Client: One arginine catches my eye, in a target loop just beyond two prolines. The target is a type II toxin-antitoxin system RelE/ParE family toxin: MAIKTFRQSWLEEFWHTGKHKRAPAELEARLLRKMDMLNRAAALKDLQAPPSNRLHALRGDREGQWAISVSGSWRLCFRFQAGDIFDLELVQYH
My starting antibody Fv is: VH: EVQLQQSGPELVKPGASVKISCKASGYISDDLYDNWMKQSPEKSLEWIGEIDLLDEYTTDNQKFKAKATLTVDKSSSTAYMQLKSLTSEDSAVYYCARDAGLYWGQGTSVTVSS VL: DIVLTQSPASLAVSLGQRATISCRASESSEYALFANRQWYQQKPGQPPKVLIYALDYLFSGVPARFSGSGSGTDFSLNIHPVEEDDIAMYFCQQYFQGETTFGGGTKLEIK

Backbone model:
Amino acid sequence: MAIKTFRQSWLEEFWHTGKHKRAPAELEARLLRKMDMLNRAAALKDLQAPPSNRLHALRGDREGQWAISVSGSWRLCFRFQAGDIFDLELVQYH
Amino acid sequence: EVQLQQSGPELVKPGASVKISCKASGYISDDLYDNWMKQSPEKSLEWIGEIDLLDEYTTDNQKFKAKATLTVDKSSSTAYMQLKSLTSEDSAVYYCARDAGLYWGQGTSVTVSS
Amino acid sequence: DIVLTQSPASLAVSLGQRATISCRASESSEYALFANRQWYQQKPGQPPKVLIYALDYLFSGVPARFSGSGSGTDFSLNIHPVEEDDIAMYFCQQYFQGETTFGGGTKLEIK
Repeated sequence: MAIKTFRQSWLEEFWHTGKHKRAPAELEARLLRKMDMLNRAAALKDLQAPPSNRLHALRGDREGQWAISVSGSWRLCFRFQAGDIFDLELVQYH
Repeated sequence: EVQLQQSGPELVKPGASVKISCKASGYISDDLYDNWMKQSPEKSLEWIGEIDLLDEYTTDNQKFKAKATLTVDKSSSTAYMQLKSLTSEDSAVYYCARDAGLYWGQGTSVTVSS
Repeated sequence: DIVLTQSPASLAVSLGQRATISCRASESSEYALFANRQWYQQKPGQPPKVLIYALDYLFSGVPARFSGSGSGTDFSLNIHPVEEDDIAMYFCQQYFQGETTFGGGTKLEIK
């Protein structure tokens, strides 16, 4: 499994370089670890561990997307197709 | 391994408030979500809410929204739950748990005497 | 609100036999298969202890005679072979779409 596309160019730069000023400073290590999990997973089910990932399907305007938690308010949202991650995006709720 | 220590038993009068603490020691992971549960003697476990120690964001069970307030002290990895306007129906054992229920505290007994 | 219906409420099993405890979630959407599902054991005077997380992952240090399974809205805990140390209360739990819900519990006894 690999992250194939990003909805945010800054997030793609962060993924490849490990740094970006738009990445929330307190989240950087956790964000990188979560993105690494996405890049290594063989199937969606694998993302249910650890359970703190809170893997879930999105509804409404994000129908067809999945999310995992980065923090209480931050999520990584993506599409999952043919074993790969597409349109990866960091989203804050509230 | 994470070890969770809760504050001691509380015996209080109706109308009072209590603040229960939950402190972690040992291994500290970045995924520090503190969850709170209520277990009354004749009832199953009920989830009260969750707080992330990193960004302090809370998710609450609506049933407990007016009853419980969740807070944290990041520097000590300590989470708190305040229960207010106590009645006899609030008498229970209260648990904290972290990592989505993988680690639990020993429980805090709250007894509201009439 | 999501309700977990746990059954049976009480179960008596001979030593060495199989015990099966079931939970059913009231939510039936197509996304319910990705609900996080856990099982806990609780002995008198002790906090709950996780046995199974993420439907079927055995928690570290838990004996392999415990296993989890499920599909759709139904999931179960299996204990085989049942040992005397397994006398306890058992609870299912589900996390789904921001809500954590517990089943009503099952008392396991040896007959």

Consultant: That is target Arg54, which faces heavy-chain Glu50, numbering sequentially along each chain. Every structure and effect I describe is a computed prediction about the interface, not a measurement.

Client: What does heavy-chain D31S + light-chain Y53R do?

Consultant: It is predicted to bind far worse. Heavy-chain Asp31, in CDR-H1, originally forms salt bridges with target Arg30, Arg33 and Lys34, while light-chain framework Tyr53 rests on target Pro51. The variant cannot be placed reliably, so neither mutation can be singled out.

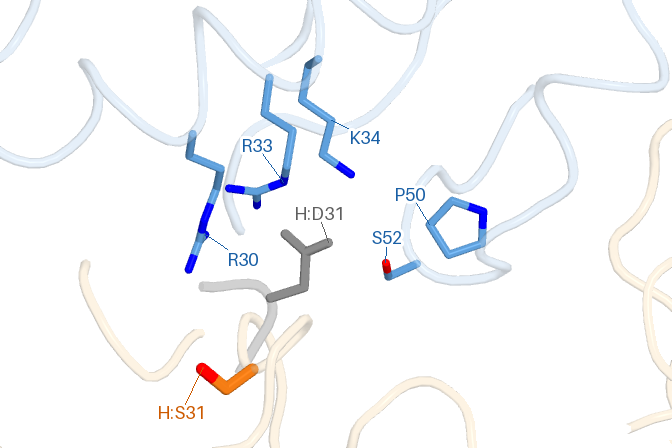
Heavy-chain D31S overlaid on the earlier pose, old side chain gray and new orange, with target Arg30, Arg33 and Lys34 in blue. These views use one predicted model apiece and draw its polar contacts as dashes; the text follows the consensus of the predictions, so the two can differ.

Client: And heavy-chain A100D, in CDR-H3?

Consultant: Predicted binding is better, making this the baseline. Alanine only contacts target Pro51. Aspartate keeps that, reaches target Ser52 and forms a salt bridge with Arg54. That charge pairing probably explains the gain, although CDR-H1 contacts also rearrange.

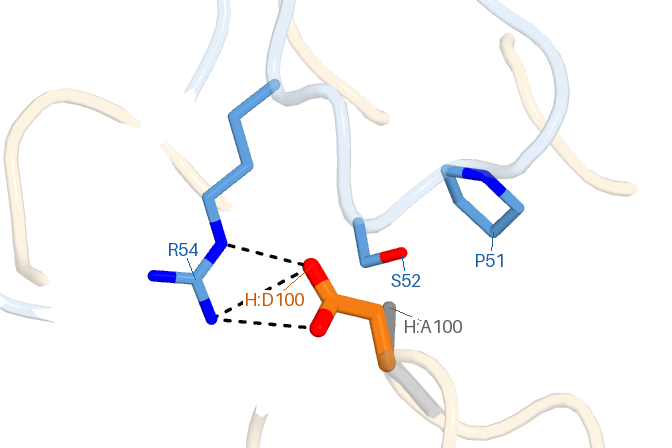
Heavy-chain A100D with target Pro51, Ser52 and Arg54.

Client: How about heavy-chain D31Q + D99W?

Consultant: The pair is predicted to bind worse. Asp31 now only grazes target Arg30, and glutamine adds a backbone hydrogen bond there. In CDR-H3, however, tryptophan loses Asp99's hydrogen bond to target Ser52 and merely brushes Pro51. Removing acids near a basic surface may hurt, but either mutation could be responsible.

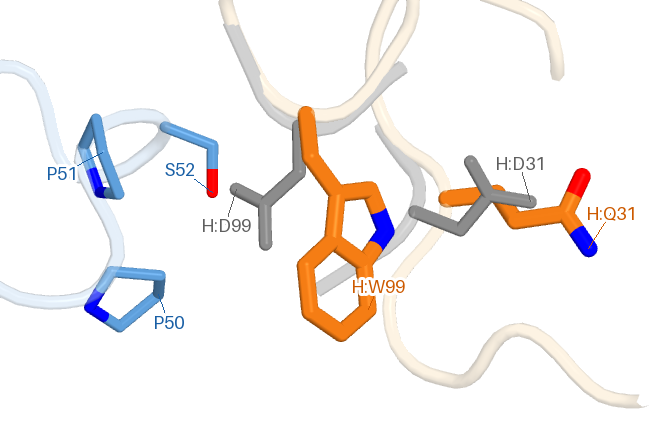
Heavy-chain D31Q + D99W with target Pro50, Pro51 and Ser52.

Client: What about heavy-chain Y57W + light-chain Y57W?

Consultant: Predicted binding stays about level, and the baseline stands. In CDR-H2, either ring lies against target Gly72 and Ser73. In CDR-L2, tryptophan retains packing on target Lys45 and Ala49 and adds Asp46, but loses tyrosine's hydrogen bond to the Lys45 backbone.

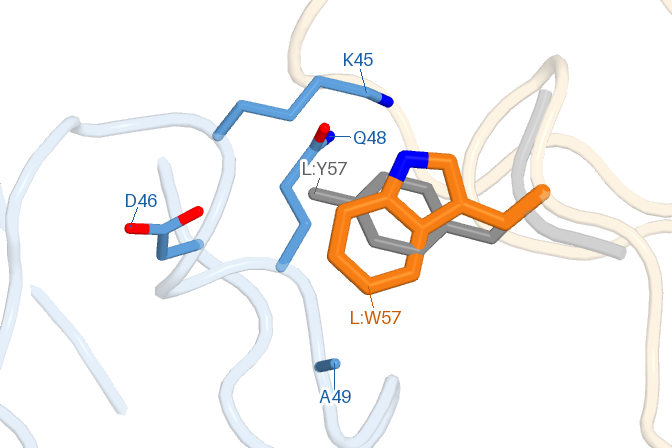
Light-chain Y57W with target Lys45, Asp46 and Ala49.

Client: Heavy-chain Y33R, in CDR-H1?

Consultant: This variant is predicted to bind better and becomes the baseline. Tyrosine packs against target Ser52, Arg54, Ser71 and Gly72, hydrogen-bonding to the Ser71 backbone. Arginine keeps that bond and adds bonds to the target's Ser52 backbone and Ser69. These apparently outweigh its like charge beside target Arg54, perhaps helped by nearby heavy-chain Glu50 and Asp100.

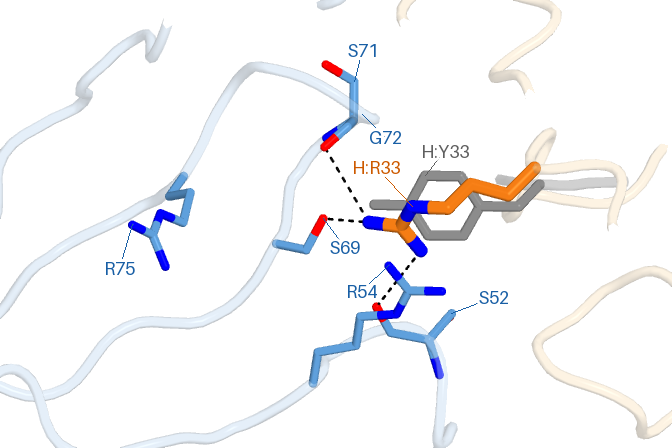
Heavy-chain Y33R with target Ser52, Arg54, Ser69 and Ser71.

Client: What happens with light-chain Y31K?

Consultant: The prediction is worse binding. This CDR-L1 tyrosine lies against target Ala57, Arg59 and Glu63, hydrogen-bonding to the glutamate. Lysine makes no lasting contact, plausibly because it lacks the flat ring and brings positive charge near target Arg59.

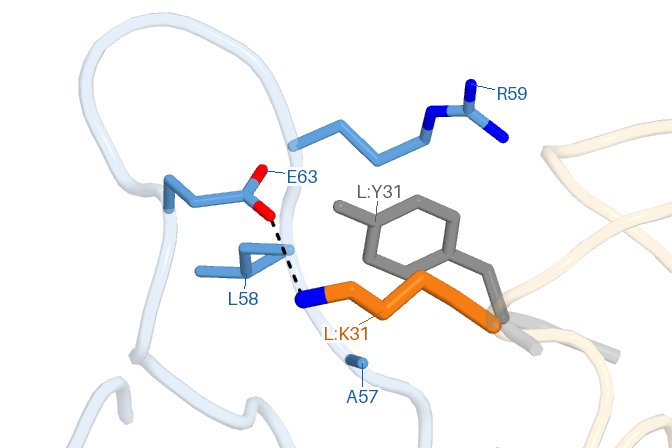
Light-chain Y31K with target Ala57, Arg59 and Glu63.

Client: And heavy-chain L32Y?

Consultant: Expect essentially unchanged binding, so we keep leucine. It skims target Arg30 from CDR-H1, whereas tyrosine packs against it. Meanwhile light-chain Tyr31 loses its hydrogen bond to target Glu63.

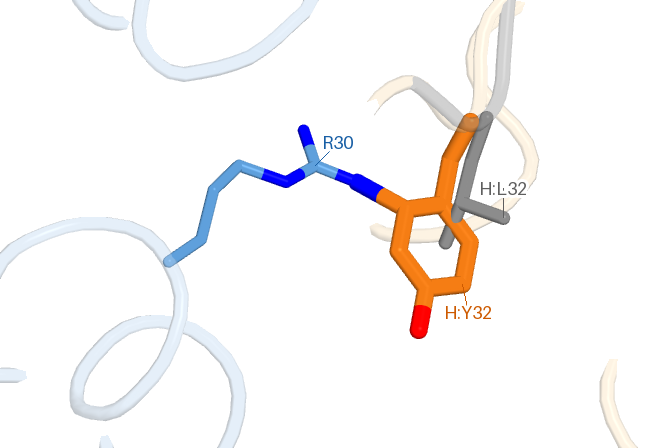
Heavy-chain L32Y with target Arg30.

Client: How does heavy-chain L54Q fare?

Consultant: It is predicted to bind worse. The CDR-H2 leucine nestles against Glu26, Leu27 and Arg30 on a target helix. Glutamine hydrogen-bonds to the target's Glu26 backbone and Arg30 but loses Leu27, and heavy-chain Lys74 loses its salt bridge to target Glu26. Nonpolar packing seems more valuable here than extra hydrogen bonds.

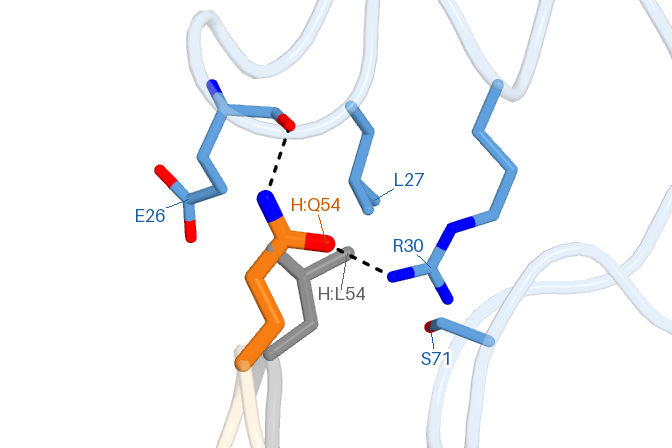
Heavy-chain L54Q with target Glu26, Leu27 and Arg30.

Client: What about heavy-chain R33S?

Consultant: Worse binding is predicted. Serine removes the like charge beside target Arg54, but also arginine's hydrogen bonds to target Ser52, Ser69 and Ser71. It appears too short to hold any contact.

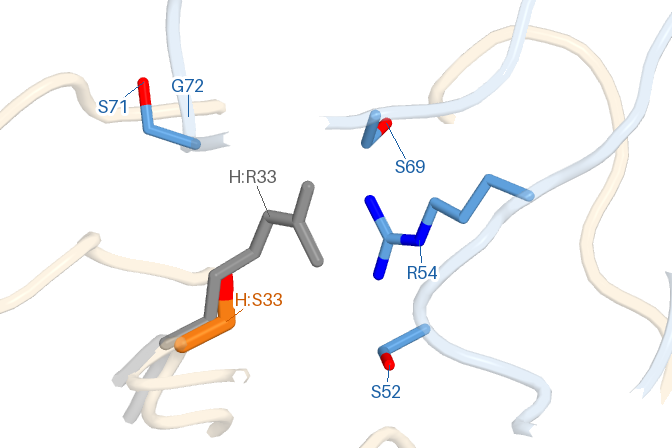
Heavy-chain R33S with target Ser52, Arg54, Ser69 and Ser71.

Client: Heavy-chain D100T?

Consultant: That variant is predicted to bind worse. Threonine packs against target Pro51 and Ser52 but cannot replace the salt bridge to Arg54. With alanine also trailing aspartate, negative charge looks like the useful feature.

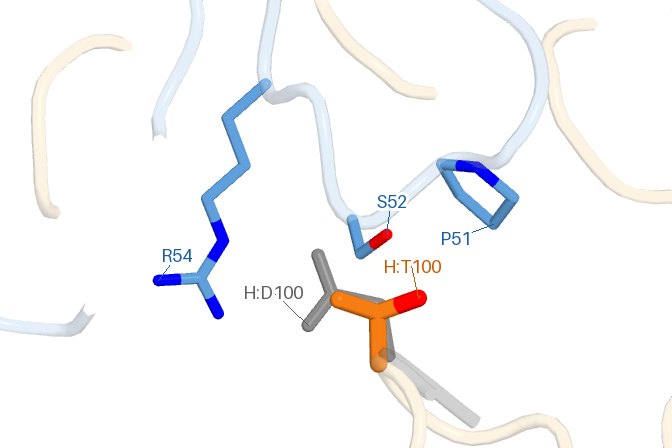
Heavy-chain D100T with target Pro51, Ser52 and Arg54.

Client: And heavy-chain Y57W alone?

Consultant: It makes little difference to predicted binding, so tyrosine stays. Tyrosine now contacts target Gly72, Ser73 and His94, and tryptophan extends that to Tyr93. Either aromatic ring seems adequate.

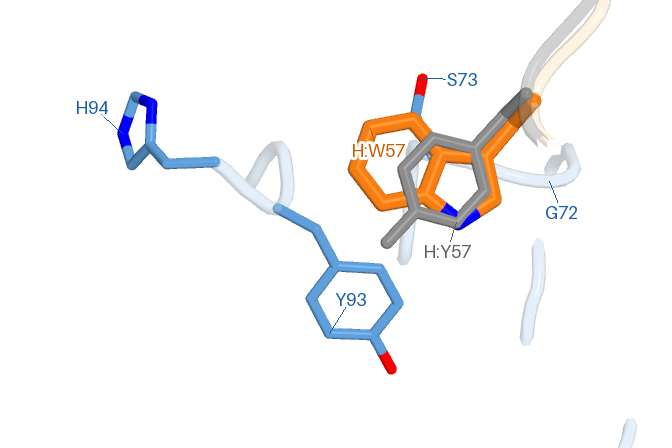
Heavy-chain Y57W with target Gly72, Ser73, Tyr93 and His94.

Client: What of heavy-chain D55L + light-chain F34I?

Consultant: Together they are predicted to bind worse. In CDR-H2, leucine trades aspartate's hydrogen bonds to target Ser71 and Ser73 for packing on Leu27 and Ser71. In CDR-L1, phenylalanine sits against target Gln48, Leu55 and Trp66, while isoleucine hardly reaches the first two and misses Trp66. Either loss could matter.

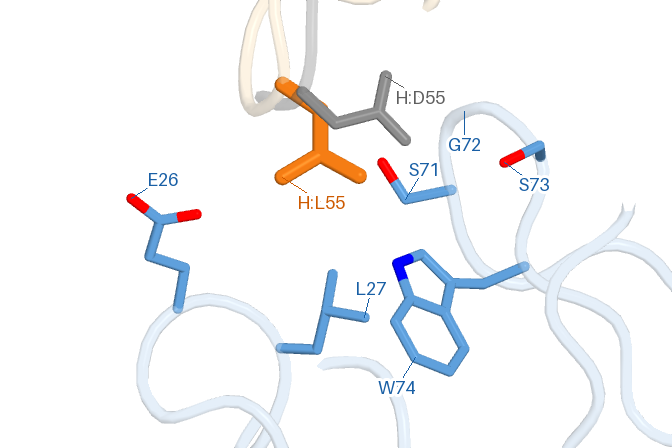
Heavy-chain D55L with target Leu27, Ser71 and Ser73.

Client: Light-chain N36K, also in CDR-L1?

Consultant: Predicted binding is far worse. Asparagine hydrogen-bonds to the backbone of target Pro51, and with lysine no dependable binding arrangement emerges. A longer, positive side chain may fit poorly so near target Arg54, though that is conjecture.

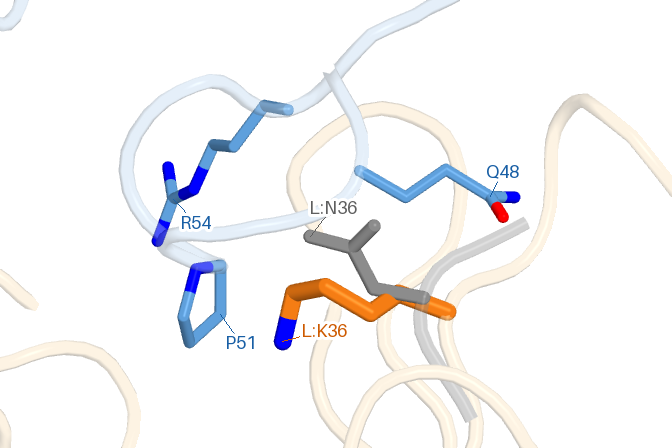
Light-chain N36K with target Gln48, Pro51 and Arg54.

Client: How about heavy-chain R33K?

Consultant: Lysine is predicted to bind worse than arginine. It keeps the hydrogen bond to target Ser69, loses those to the Ser52 and Ser71 backbones, and sits near positive target Arg30. Since tyrosine and serine also trail, arginine's reach and branched hydrogen-bonding tip probably matter more than charge alone.

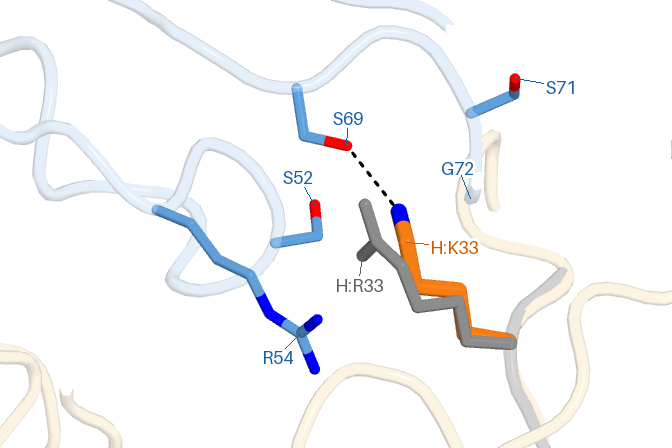
Heavy-chain R33K with target Ser52, Ser69 and Ser71.

Client: And heavy-chain E50Y?

Consultant: It is predicted to bind much worse. The CDR-H2 glutamate forms a salt bridge with target Arg54, whereas tyrosine only glances off Arg54 and Gly72. Heavy-chain Asp100 apparently cannot satisfy this arginine alone.

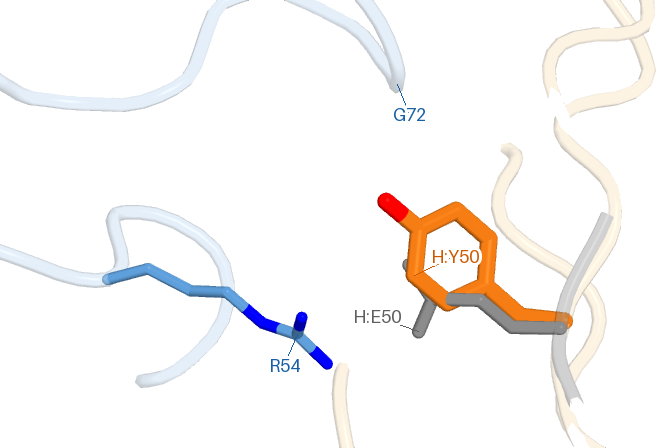
Heavy-chain E50Y with target Arg54 and Gly72.

Client: What does heavy-chain D52L do?

Consultant: Far worse binding is the prediction. This CDR-H2 aspartate tucks against target Ser71 and Gly72, hydrogen-bonding to the glycine backbone. Leucine contacts target Gly72 and Ser73 without that bond, and heavy-chain Arg33 and Asp55 lose their bonds to target Ser71. This suggests the aspartate supports a wider polar network.

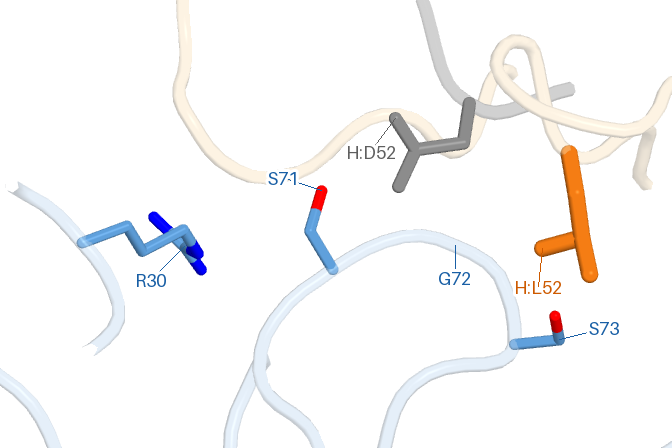
Heavy-chain D52L with target Ser71, Gly72 and Ser73.

Client: And light-chain R37F + F96Y?

Consultant: This variant is predicted to bind better and becomes the baseline. Neither position, in CDR-L1 and CDR-L3 respectively, holds a target contact before or after. Elsewhere, light-chain Phe34 gains packing on target Leu44, and light-chain Ala35 and Ala54 gain backbone hydrogen bonds to target Gln48 and Lys45, while other hydrogen bonds disappear. The effect may be indirect; the contacts don't reveal which mutation helps.

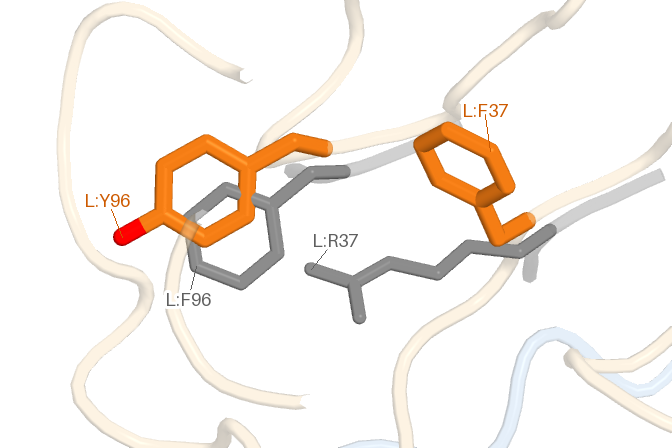
Light-chain R37F + F96Y, with no target residue near enough to draw.

Client: Which design is best overall?

Consultant: The one carrying heavy-chain Y33R + A100D and light-chain R37F + F96Y. It is predicted to bind far better than the start, with a confidently modelled interface: VH: EVQLQQSGPELVKPGASVKISCKASGYISDDLRDNWMKQSPEKSLEWIGEIDLLDEYTTDNQKFKAKATLTVDKSSSTAYMQLKSLTSEDSAVYYCARDDGLYWGQGTSVTVSS VL: DIVLTQSPASLAVSLGQRATISCRASESSEYALFANFQWYQQKPGQPPKVLIYALDYLFSGVPARFSGSGSGTDFSLNIHPVEEDDIAMYFCQQYYQGETTFGGGTKLEIK

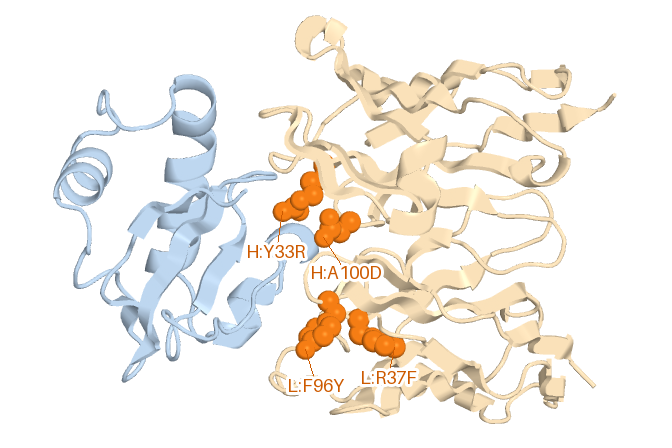
The final complex, target pale blue and binder pale orange, with mutated side chains as orange spheres.

Client: So what does this target want?

Consultant: The predictions favor acids at heavy-chain positions 50 and 100, paired with target Arg54. Beside them, they favor heavy-chain Arg33 for hydrogen bonds around target Ser52 and Ser69, and heavy-chain Asp52 against the target's Gly72 backbone.

Around that polar center, they favor nonpolar heavy-chain Leu54 on the target helix, aromatic light-chain Tyr31 near target Ala57, and small, neutral light-chain Asn36. Heavy-chain position 57 accepts tyrosine or tryptophan. Heavy-chain Asp55 and light-chain Phe34 look worth keeping, and light-chain Phe37 and Tyr96 worth including, though each has evidence only as part of a pair.

They disfavor replacing the central acids with neutral residues, shortening heavy-chain Arg33, and putting lysine at light-chain 31 or 36. Extra aromatic bulk at heavy-chain 32 or 57 brings no predicted gain.